Nanobody design against a Solibacillus HeH/LEM domain-containing protein

The surface that this nanobody covers runs from a helix and its neighbouring strands, along a proline-rich linker, to the helices and acidic tail at the target's C-terminal end. The target is a HeH/LEM domain-containing protein from an unclassified Solibacillus, and the sequence may be just one domain of it.

Target sequence: MPKFKVTKPFMDVHSKEEYTENQEIEMSVERSIEAATNLAKFGGGFFVAVEDETPPKTPNDLTVAELKEELEKLNIDYPSDAKKAELLALFEGAGEQ

Starting nanobody: QVQLQESGGGLVQAGGSLRLSCAASGSFFSDRDRGWYRQAPGKQREFVAISNDKASVYAGSVKGRFTISRDNAKNTVYLQMNSLEPEDTAVYYCNVYRGRIAYWGQGTQVTVSA

Structure prediction before any mutation:
């Protein structure tokens, strides 16, 4: 799990948890940019990444279950018994719709 | 599919600067999060920076030396690297996020000599 070091105190608007300078927080890189976006109006610079990150997965790295989740987020139907290759084709065919 | 091409890598002496570029083509929304990772020989690919239109997040090891920026009209993200150190030697990869997954470029080599 990626770790971030707090460089300026802040509150997470979702959890209502307060974070203090030098505290370490576990969150995904995707979560970190959401948090930084929410904090941008306060000048930015609230935390930095301090531990090696697991790189985000490519579509080919996803499991069947994960691909189904992504297709459902896109409102794309798929056969319940679809194999990974079929799910990948549906996901990649949807592109950026 | 989105396709990413990094450029701007090369050999530089310690203390020097480089600017990396990552042009995107294919179908994607220009406002997606874009990032940079790097991989030194024998190590895992590690996070360097991510940005969107409003905010950026950096690895602590590069904060204050590296700056991520973007030109949405050109579908290009940049990494300005200043005060380079030999430990910055790596292949630098850009990405674009699609939810929790990403698409990656082929990488560009940066070599920092003492």
């Amino acid at each position: 799990m990626p770790k971030f070091k707090v460089t300026k105190p802040f509150m997470d608007v979702h959890s209502k948890e307060e974070y203090t300078e030098n505290q370490e927080i576990e969150m995904s890189v995707e979560r970190s940019i959401e948090a930084a976006t929410n904090l941008a109006k306060f000048g930015g610079g609230f935390f930095v990444a301090v531990e090696d990150e697991t790189p985000p997965k490519t579509p080919n790295d996803l499991t069947v279950a994960e691909l189904k989740e992504e297709l459902e987020k896109l409102n794309i139907d798929y056969p319940s018994d679809a194999k990974k290759a079929e799910l990948l084709a549906l996901f990649e065919g949807a592109g950026e719709q | 599919q989105v396709q990413l091409q990094e450029s701007g890598g090369g050999l530089v002496q310690a203390g020097g600067s480089l600017r990396l570029s990552c042009a995107a083509s294919g179908s994607f929304f220009s406002d997606r999060d874009r990032g940079w990772y790097r991989q030194a020989p024998g190590k895992q690919r590690e996070f360097v920076a991510i940005s969107n239109d409003k905010a950026s997040v950096y690895a602590g090891s590069v904060k204050g030396r590296f700056t991520i920026s973007r030109d949405n009209a050109k579908n290009t993200v940049y990494l300005q690297m200043n005060s380079l150190e030999p430990e910055d030697t790596a292949v630098y990869y850009c990405n674009v996020y699609r939810g929790r997954i990403a698409y990656w470029g082929q990488g560009t080599q940066v070599t920092v000599s003492a």

Nothing here is measured: the structures are computed, and each change in binding reflects how a structure prediction model rates that variant's interface. Residues are numbered sequentially along each chain, without an antibody numbering scheme. Every step changes the nanobody and is compared with the parent sequence, meaning the best design up to that point.

1. Problem: In CDR3, Y97 lies against the target's E30 and P56, and R98 against its F91 and G95. What do Y97V and R98E do together? Solution: The pair is predicted to weaken binding greatly and is discarded. V97 finds no lasting contact, E98 rests on the target's L74, and framework residues Y37 and R45 lose the target's P55. A new salt bridge from the binder's R100 to the target's E66 does not compensate. Removing a large ring and placing an acid near an acidic tail could both be costly, but their effects cannot be separated.

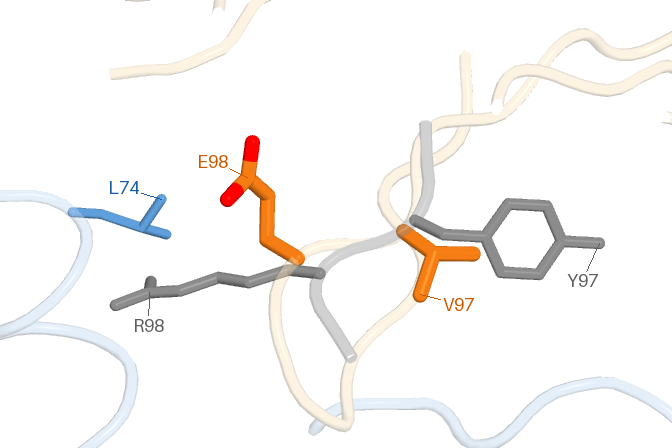
R98E and Y97V are shown with the target's L74, the old binder laid onto the new pose, with old side chains gray, new ones orange and target residues blue. Throughout, dashed lines are the polar contacts of just the one model drawn; the discussion ignores those that don't recur across predictions.

2. Problem: D33 in CDR1 only grazes the target's I33, while I101 in CDR3 sits among the target's K57, P59, L62 and F91. How does the design respond to D33N with I101L? Solution: These changes are predicted to strengthen binding, and both enter the parent sequence. N33 remains marginal, while L101 keeps the same partners and adds the target's E70. The binder's R98 and R100 reach the target's L74 and E70, and its W104 hydrogen-bonds to the backbone of the target's P56, though its Y103 loses a hydrogen bond to the target's E92. Leucine may fit this largely nonpolar site better, or shedding a negative charge may suit an acidic target.

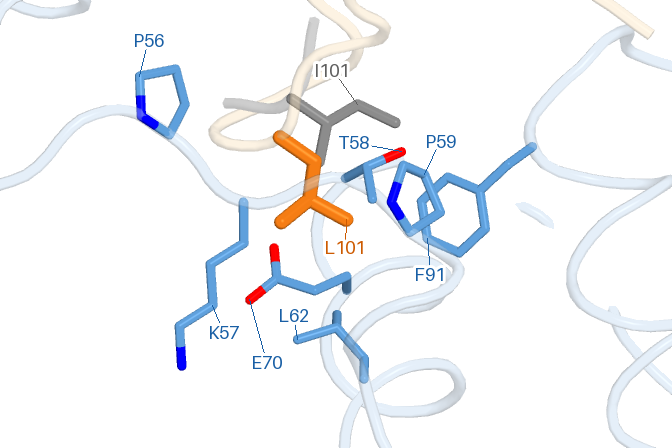
I101L is shown with target residues including K57, P59, L62, E70 and F91.

3. Problem: S30 in CDR1 has no consistent contact with the target. What follows from S30T? Solution: Predicted binding stays about the same, so the parent sequence stands. T30 also stays clear of the target, and its extra methyl group presumably has nothing to rest against.

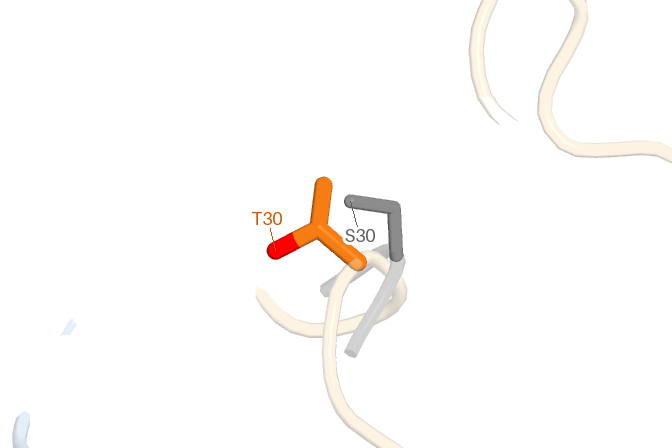
S30T is shown, with no target residue near enough to draw.

4. Problem: S51 in CDR2 just brushes the target's I33. Does S51G make a difference? Solution: The change is predicted to leave binding much as it is and is not kept. Glycine retains the same faint contact, which suggests that the serine hydroxyl contributes little.

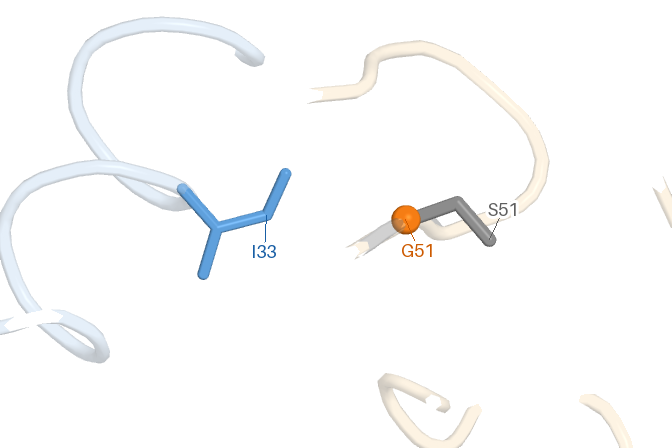
S51G is shown beside the target's I33.

5. Problem: F29 in CDR1 rests on the target's G93, and Y58 in CDR2 shares a backbone hydrogen bond with the target's A49. What comes of F29S with Y58F? Solution: No real shift in binding is predicted, and neither change is adopted. S29 lightly touches the target's E96, and F58 preserves the bond to A49. That bond involves only main-chain atoms, which probably explains why the tyrosine hydroxyl can go.

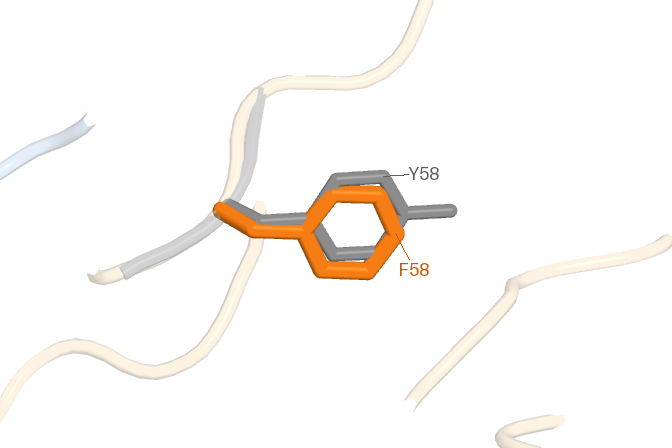
Y58F is shown, with no target residue close enough to appear.

6. Problem: F28 in CDR1 makes no sustained contact with the target. What is the effect of F28V? Solution: Binding is predicted to hold roughly level, and the parent sequence stays. V28 has no regular partner either, so the smaller side chain appears to cost this design no interface.

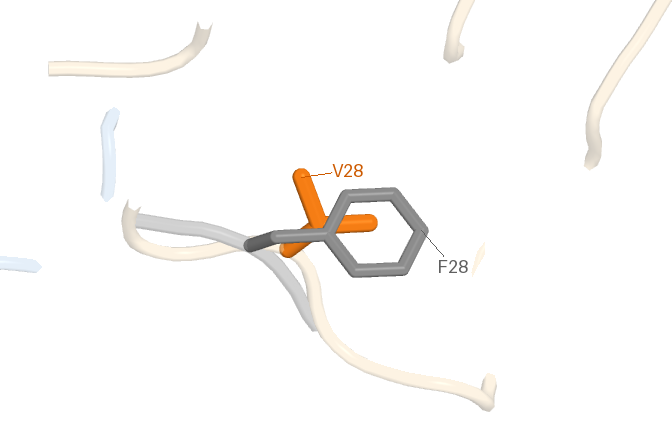
F28V is shown, with no target residue within drawing range.

7. Problem: In CDR1, F28 stands away from the target and F29 lies on the target's G93. What happens when F28V and F29S are combined? Solution: Again the prediction shows little difference, and the pair is set aside. V28 skims the target's E96, and the backbone of S29 hydrogen-bonds to it. The binder's framework E46 also comes near the target's like-charged D52. This parent seems not to depend on either aromatic ring.

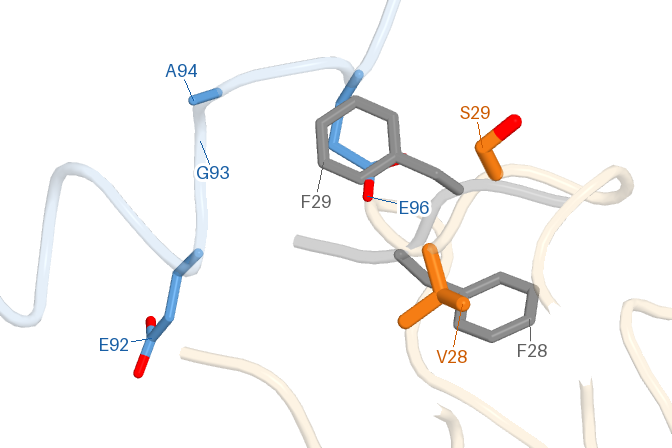
F29S and F28V are shown with the target's E92, G93, A94 and E96.

8. Problem: K54 in CDR2 leans on the target's T37. R98 in CDR3 lies across the target's L74 and F91 and hydrogen-bonds to the F91 backbone. How do K54I and R98L fare? Solution: Predicted binding is essentially unchanged, so the parent sequence is retained. I54 still meets T37, and L98 keeps only F91. Nonpolar side chains may do enough of what the long stems of lysine and arginine do, so neither positive charge looks essential in this parent.

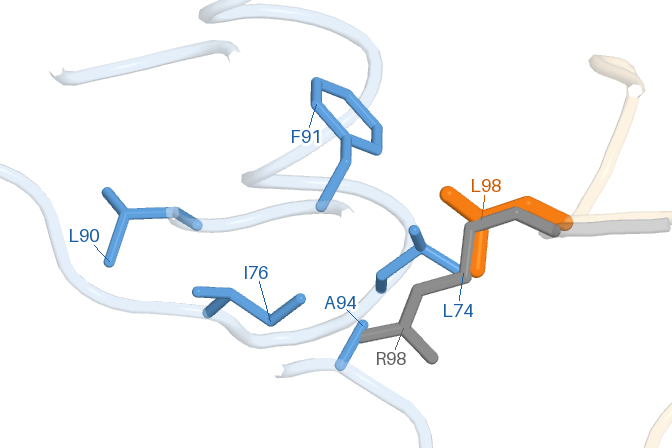
R98L is shown with the target's L74, I76, L90, F91 and A94.

9. Problem: F29 in CDR1 contacts the target's G93. What does F29S do alone? Solution: It is predicted to be about neutral for binding and is not carried forward. S29 hydrogen-bonds to the target's E96, which also forms a salt bridge with the binder's R32. Polar contacts on an exposed tail compete with water, so they may be worth no more than the ring contact they replace.

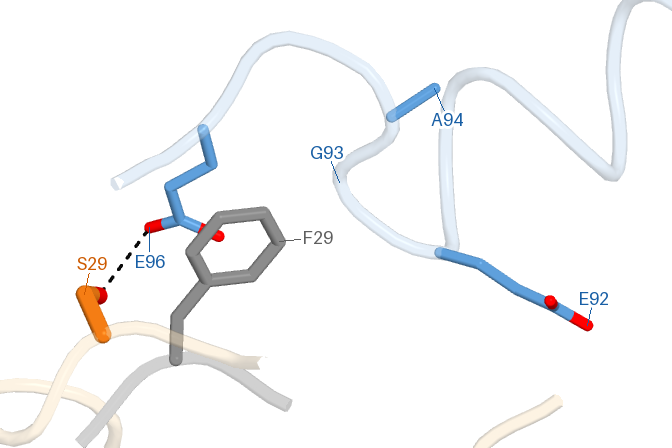
F29S is shown near the target's E92, G93, A94 and E96.

10. Problem: In CDR2, V57 nestles against the target's F4, I33 and F47, while A59 only glances off the target's V48 and A49. What results from V57T with A59T? Solution: The two are predicted to weaken binding and are dropped. T57 keeps F4 and F47 but loses I33. New hydrogen bonds, from T59 to the A49 backbone and from the binder's K63 to the target's T7, do not make up the difference. Threonine has nearly the shape of valine, so a hydroxyl in a hydrophobic patch is a plausible cause, although A59T may contribute.

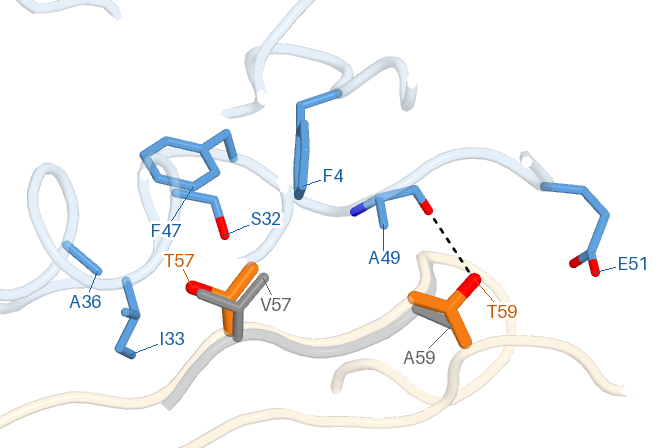
V57T and A59T are shown with target residues including F4, I33, F47 and A49.

11. Problem: V57 in CDR2 contacts the target's F4, I33 and F47, and N95 at the base of CDR3 scarcely reaches the target's P56. Where do V57N and N95F lead? Solution: Together they are predicted to weaken binding sharply, and the parent sequence stands. N57 holds on to F47 alone and F95 has no stable partner, though the binder's F28 now meets the target's E92. As in step 10, a polar residue at position 57 sheds hydrophobic contacts. The bulky F95 could also disturb CDR3, so the loss cannot be assigned to one change.

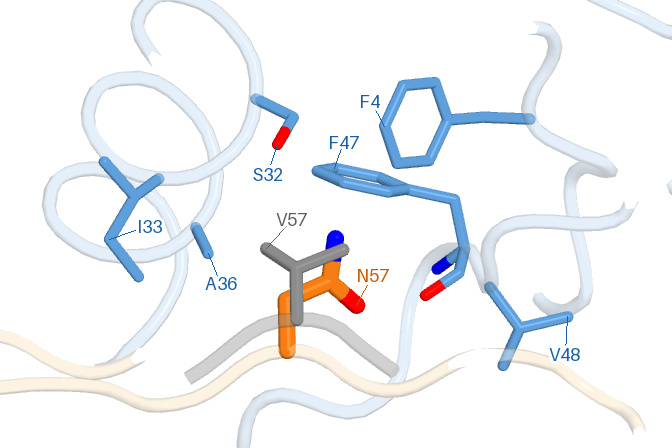
V57N is shown with target residues including F4, I33 and F47.

12. Problem: S27 in CDR1 sits against the target's E92. How does S27Y affect the interface? Solution: Binding is expected to remain about where it is, and the change is left out. Y27 covers both E92 and G93 of the target, but this exposed helix end probably offers a ring little opportunity for burial.

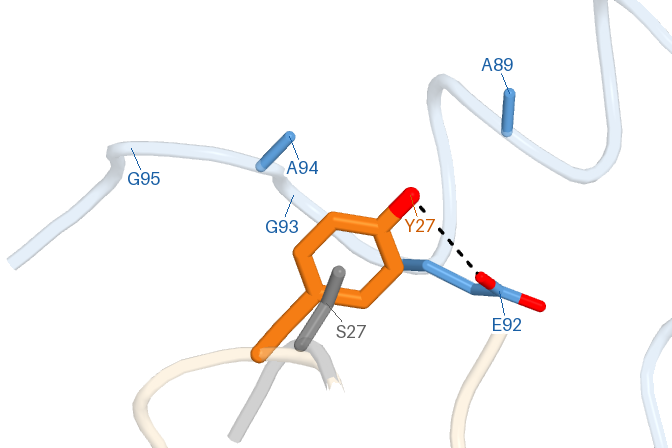
S27Y is shown with the target's A89, E92, G93, A94 and G95.

13. Problem: A102 in CDR3 rests on the target's P56, and its backbone hydrogen-bonds to the target's T58 and to the main chain of its K57. What does A102F bring? Solution: This single change is predicted to weaken binding severely and is rejected. F102 touches the target's P55 and P56 and keeps the K57 bond, but the T58 bond disappears. The binder also loses the hydrogen bonds from R98 and W104 to the target's backbone, and the contact of R100 with the target's E70. The ring likely needs more room than this close backbone pairing allows, shifting the rest of CDR3.

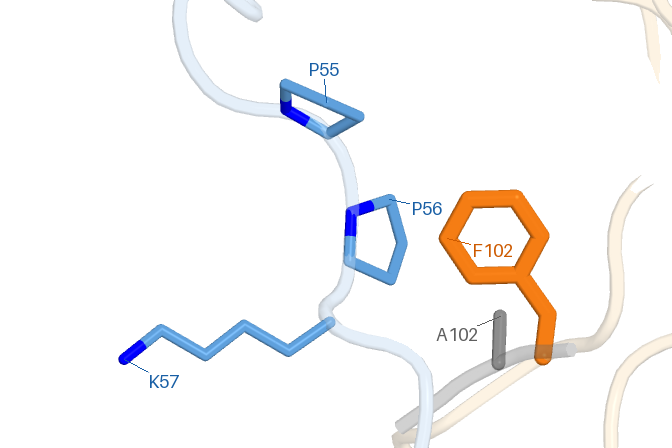
A102F is shown against the target's P55, P56 and K57.

14. Problem: F29 in CDR1 touches the target's G93, and S51 in CDR2 has only slight contact with the target's I33. What about F29Y with S51F? Solution: The computed binding hardly moves, so the parent sequence remains. Y29 hydrogen-bonds to the G93 backbone, while F51 engages I33 no more than serine does. With glycine also tolerated, the side chain at position 51 probably points away from the interface.

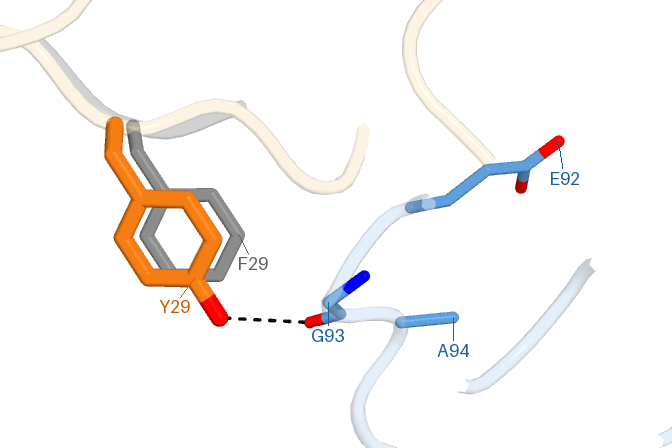
F29Y is shown with the target's E92, G93 and A94.

15. Problem: G99 in CDR3 passes close to the target's E30 and L74 with little contact. What is the result of G99Y? Solution: The change is predicted to strengthen binding and joins the parent sequence. Y99 settles on the target's L74, F91 and A94 and hydrogen-bonds to the A94 backbone. The binder's R98 leaves L74 for the target's E96 and the backbone of its E92, and the binder's Y103 regains its hydrogen bond to E92. Tyrosine appears to cover a nonpolar patch that glycine cannot fill, while also satisfying a polar group at its edge.

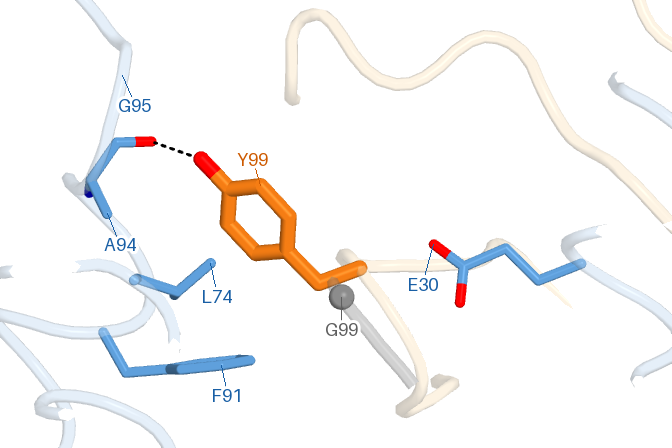
G99Y is shown with the target's E30, L74, F91, A94 and G95.

16. Problem: F28 in CDR1 still lacks a regular target partner. What does F28V do in the parent sequence that carries Y99? Solution: Here it is predicted to weaken binding, and it is not kept. V28 makes no lasting contact, while the binder's F29 and R32 gain contacts with the target's E96 and its N33 with the target's I33. These contacts do not explain the loss. The contrast with step 6 suggests that tolerance seen in one parent need not transfer to another.

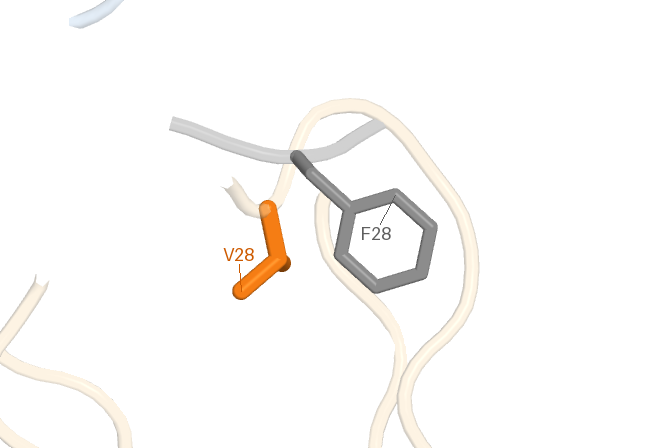
F28V is shown, with no target residue near enough to include.

17. Problem: K54 in CDR2 lies on the target's T37. R100 in CDR3 forms a salt bridge with the target's E70, close to the target's like-charged K73. How do K54I and R100T play out? Solution: Weaker binding is predicted, and both are discarded. I54 keeps T37, but T100 merely grazes the target's E30 and P56, and the binder's R98 no longer rests on the target's E96. The lost salt bridge is the likelier cause, since K54I belongs to a neutral pair in step 8, though neither change is tested alone.

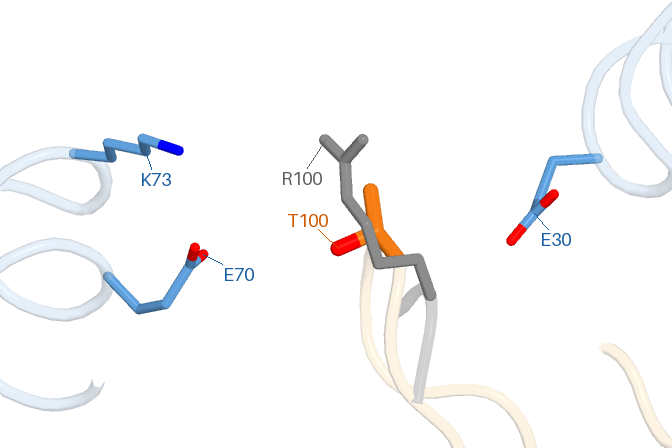
R100T is shown with the target's E30, E70 and K73.

18. Problem: F29 in CDR1 now rests on the target's E92, while N52 in CDR2 lies against the target's I33 and hydrogen-bonds to its T37. What do F29R and N52Y produce? Solution: The pair is predicted to weaken binding drastically, leaving the parent sequence in place. The binder cannot be placed on the target with confidence, so no new contacts can be described. Position 29 accepts serine and tyrosine in an earlier parent, which casts suspicion on a bulky Y52 crowding the target's helix, but F29R cannot be excluded.

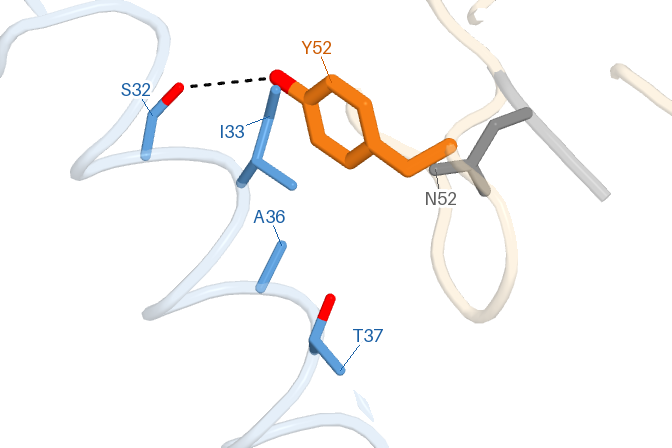
N52Y is shown with the target's S32, I33, A36 and T37.

The best design overall comes from step 15 and carries D33N, G99Y and I101L. It is predicted to bind more strongly than the starting nanobody, with moderate confidence in the modelled interface.

Final nanobody: QVQLQESGGGLVQAGGSLRLSCAASGSFFSDRNRGWYRQAPGKQREFVAISNDKASVYAGSVKGRFTISRDNAKNTVYLQMNSLEPEDTAVYYCNVYRYRLAYWGQGTQVTVSA

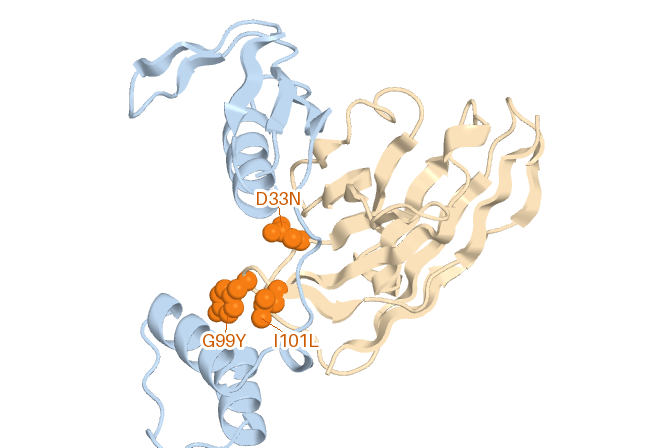
The whole final complex is shown with the target pale blue, the binder pale orange and the side chains that differ from the start as orange spheres.

On this target, the predictions favor a CDR3 that follows the linker closely and covers the nonpolar surface around the target's L62, L74 and F91. In the binder, that means tyrosine at 99, an aliphatic residue such as leucine at 101 and a small residue at 102, where the backbone pairs with the target's K57. Arginine at 100 appears to suit the target's E70, while the binder's Y37, R45 and W104 rest on the linker prolines. In CDR2, the predictions favor hydrophobic valine at 57 against the target's F4, I33 and F47, and compact asparagine at 52 beside the target's T37.

The clearest thing to avoid is bulk at binder position 102. Polar residues at 57, a large ring at 52 or 95, a short side chain at 100, and the loss of Y97 or an acid at 98 all accompany weaker predicted binding, though only in paired changes. Changes at binder positions 27 to 30 and 51 offer no predicted gain, and F28 is best retained once Y99 is present.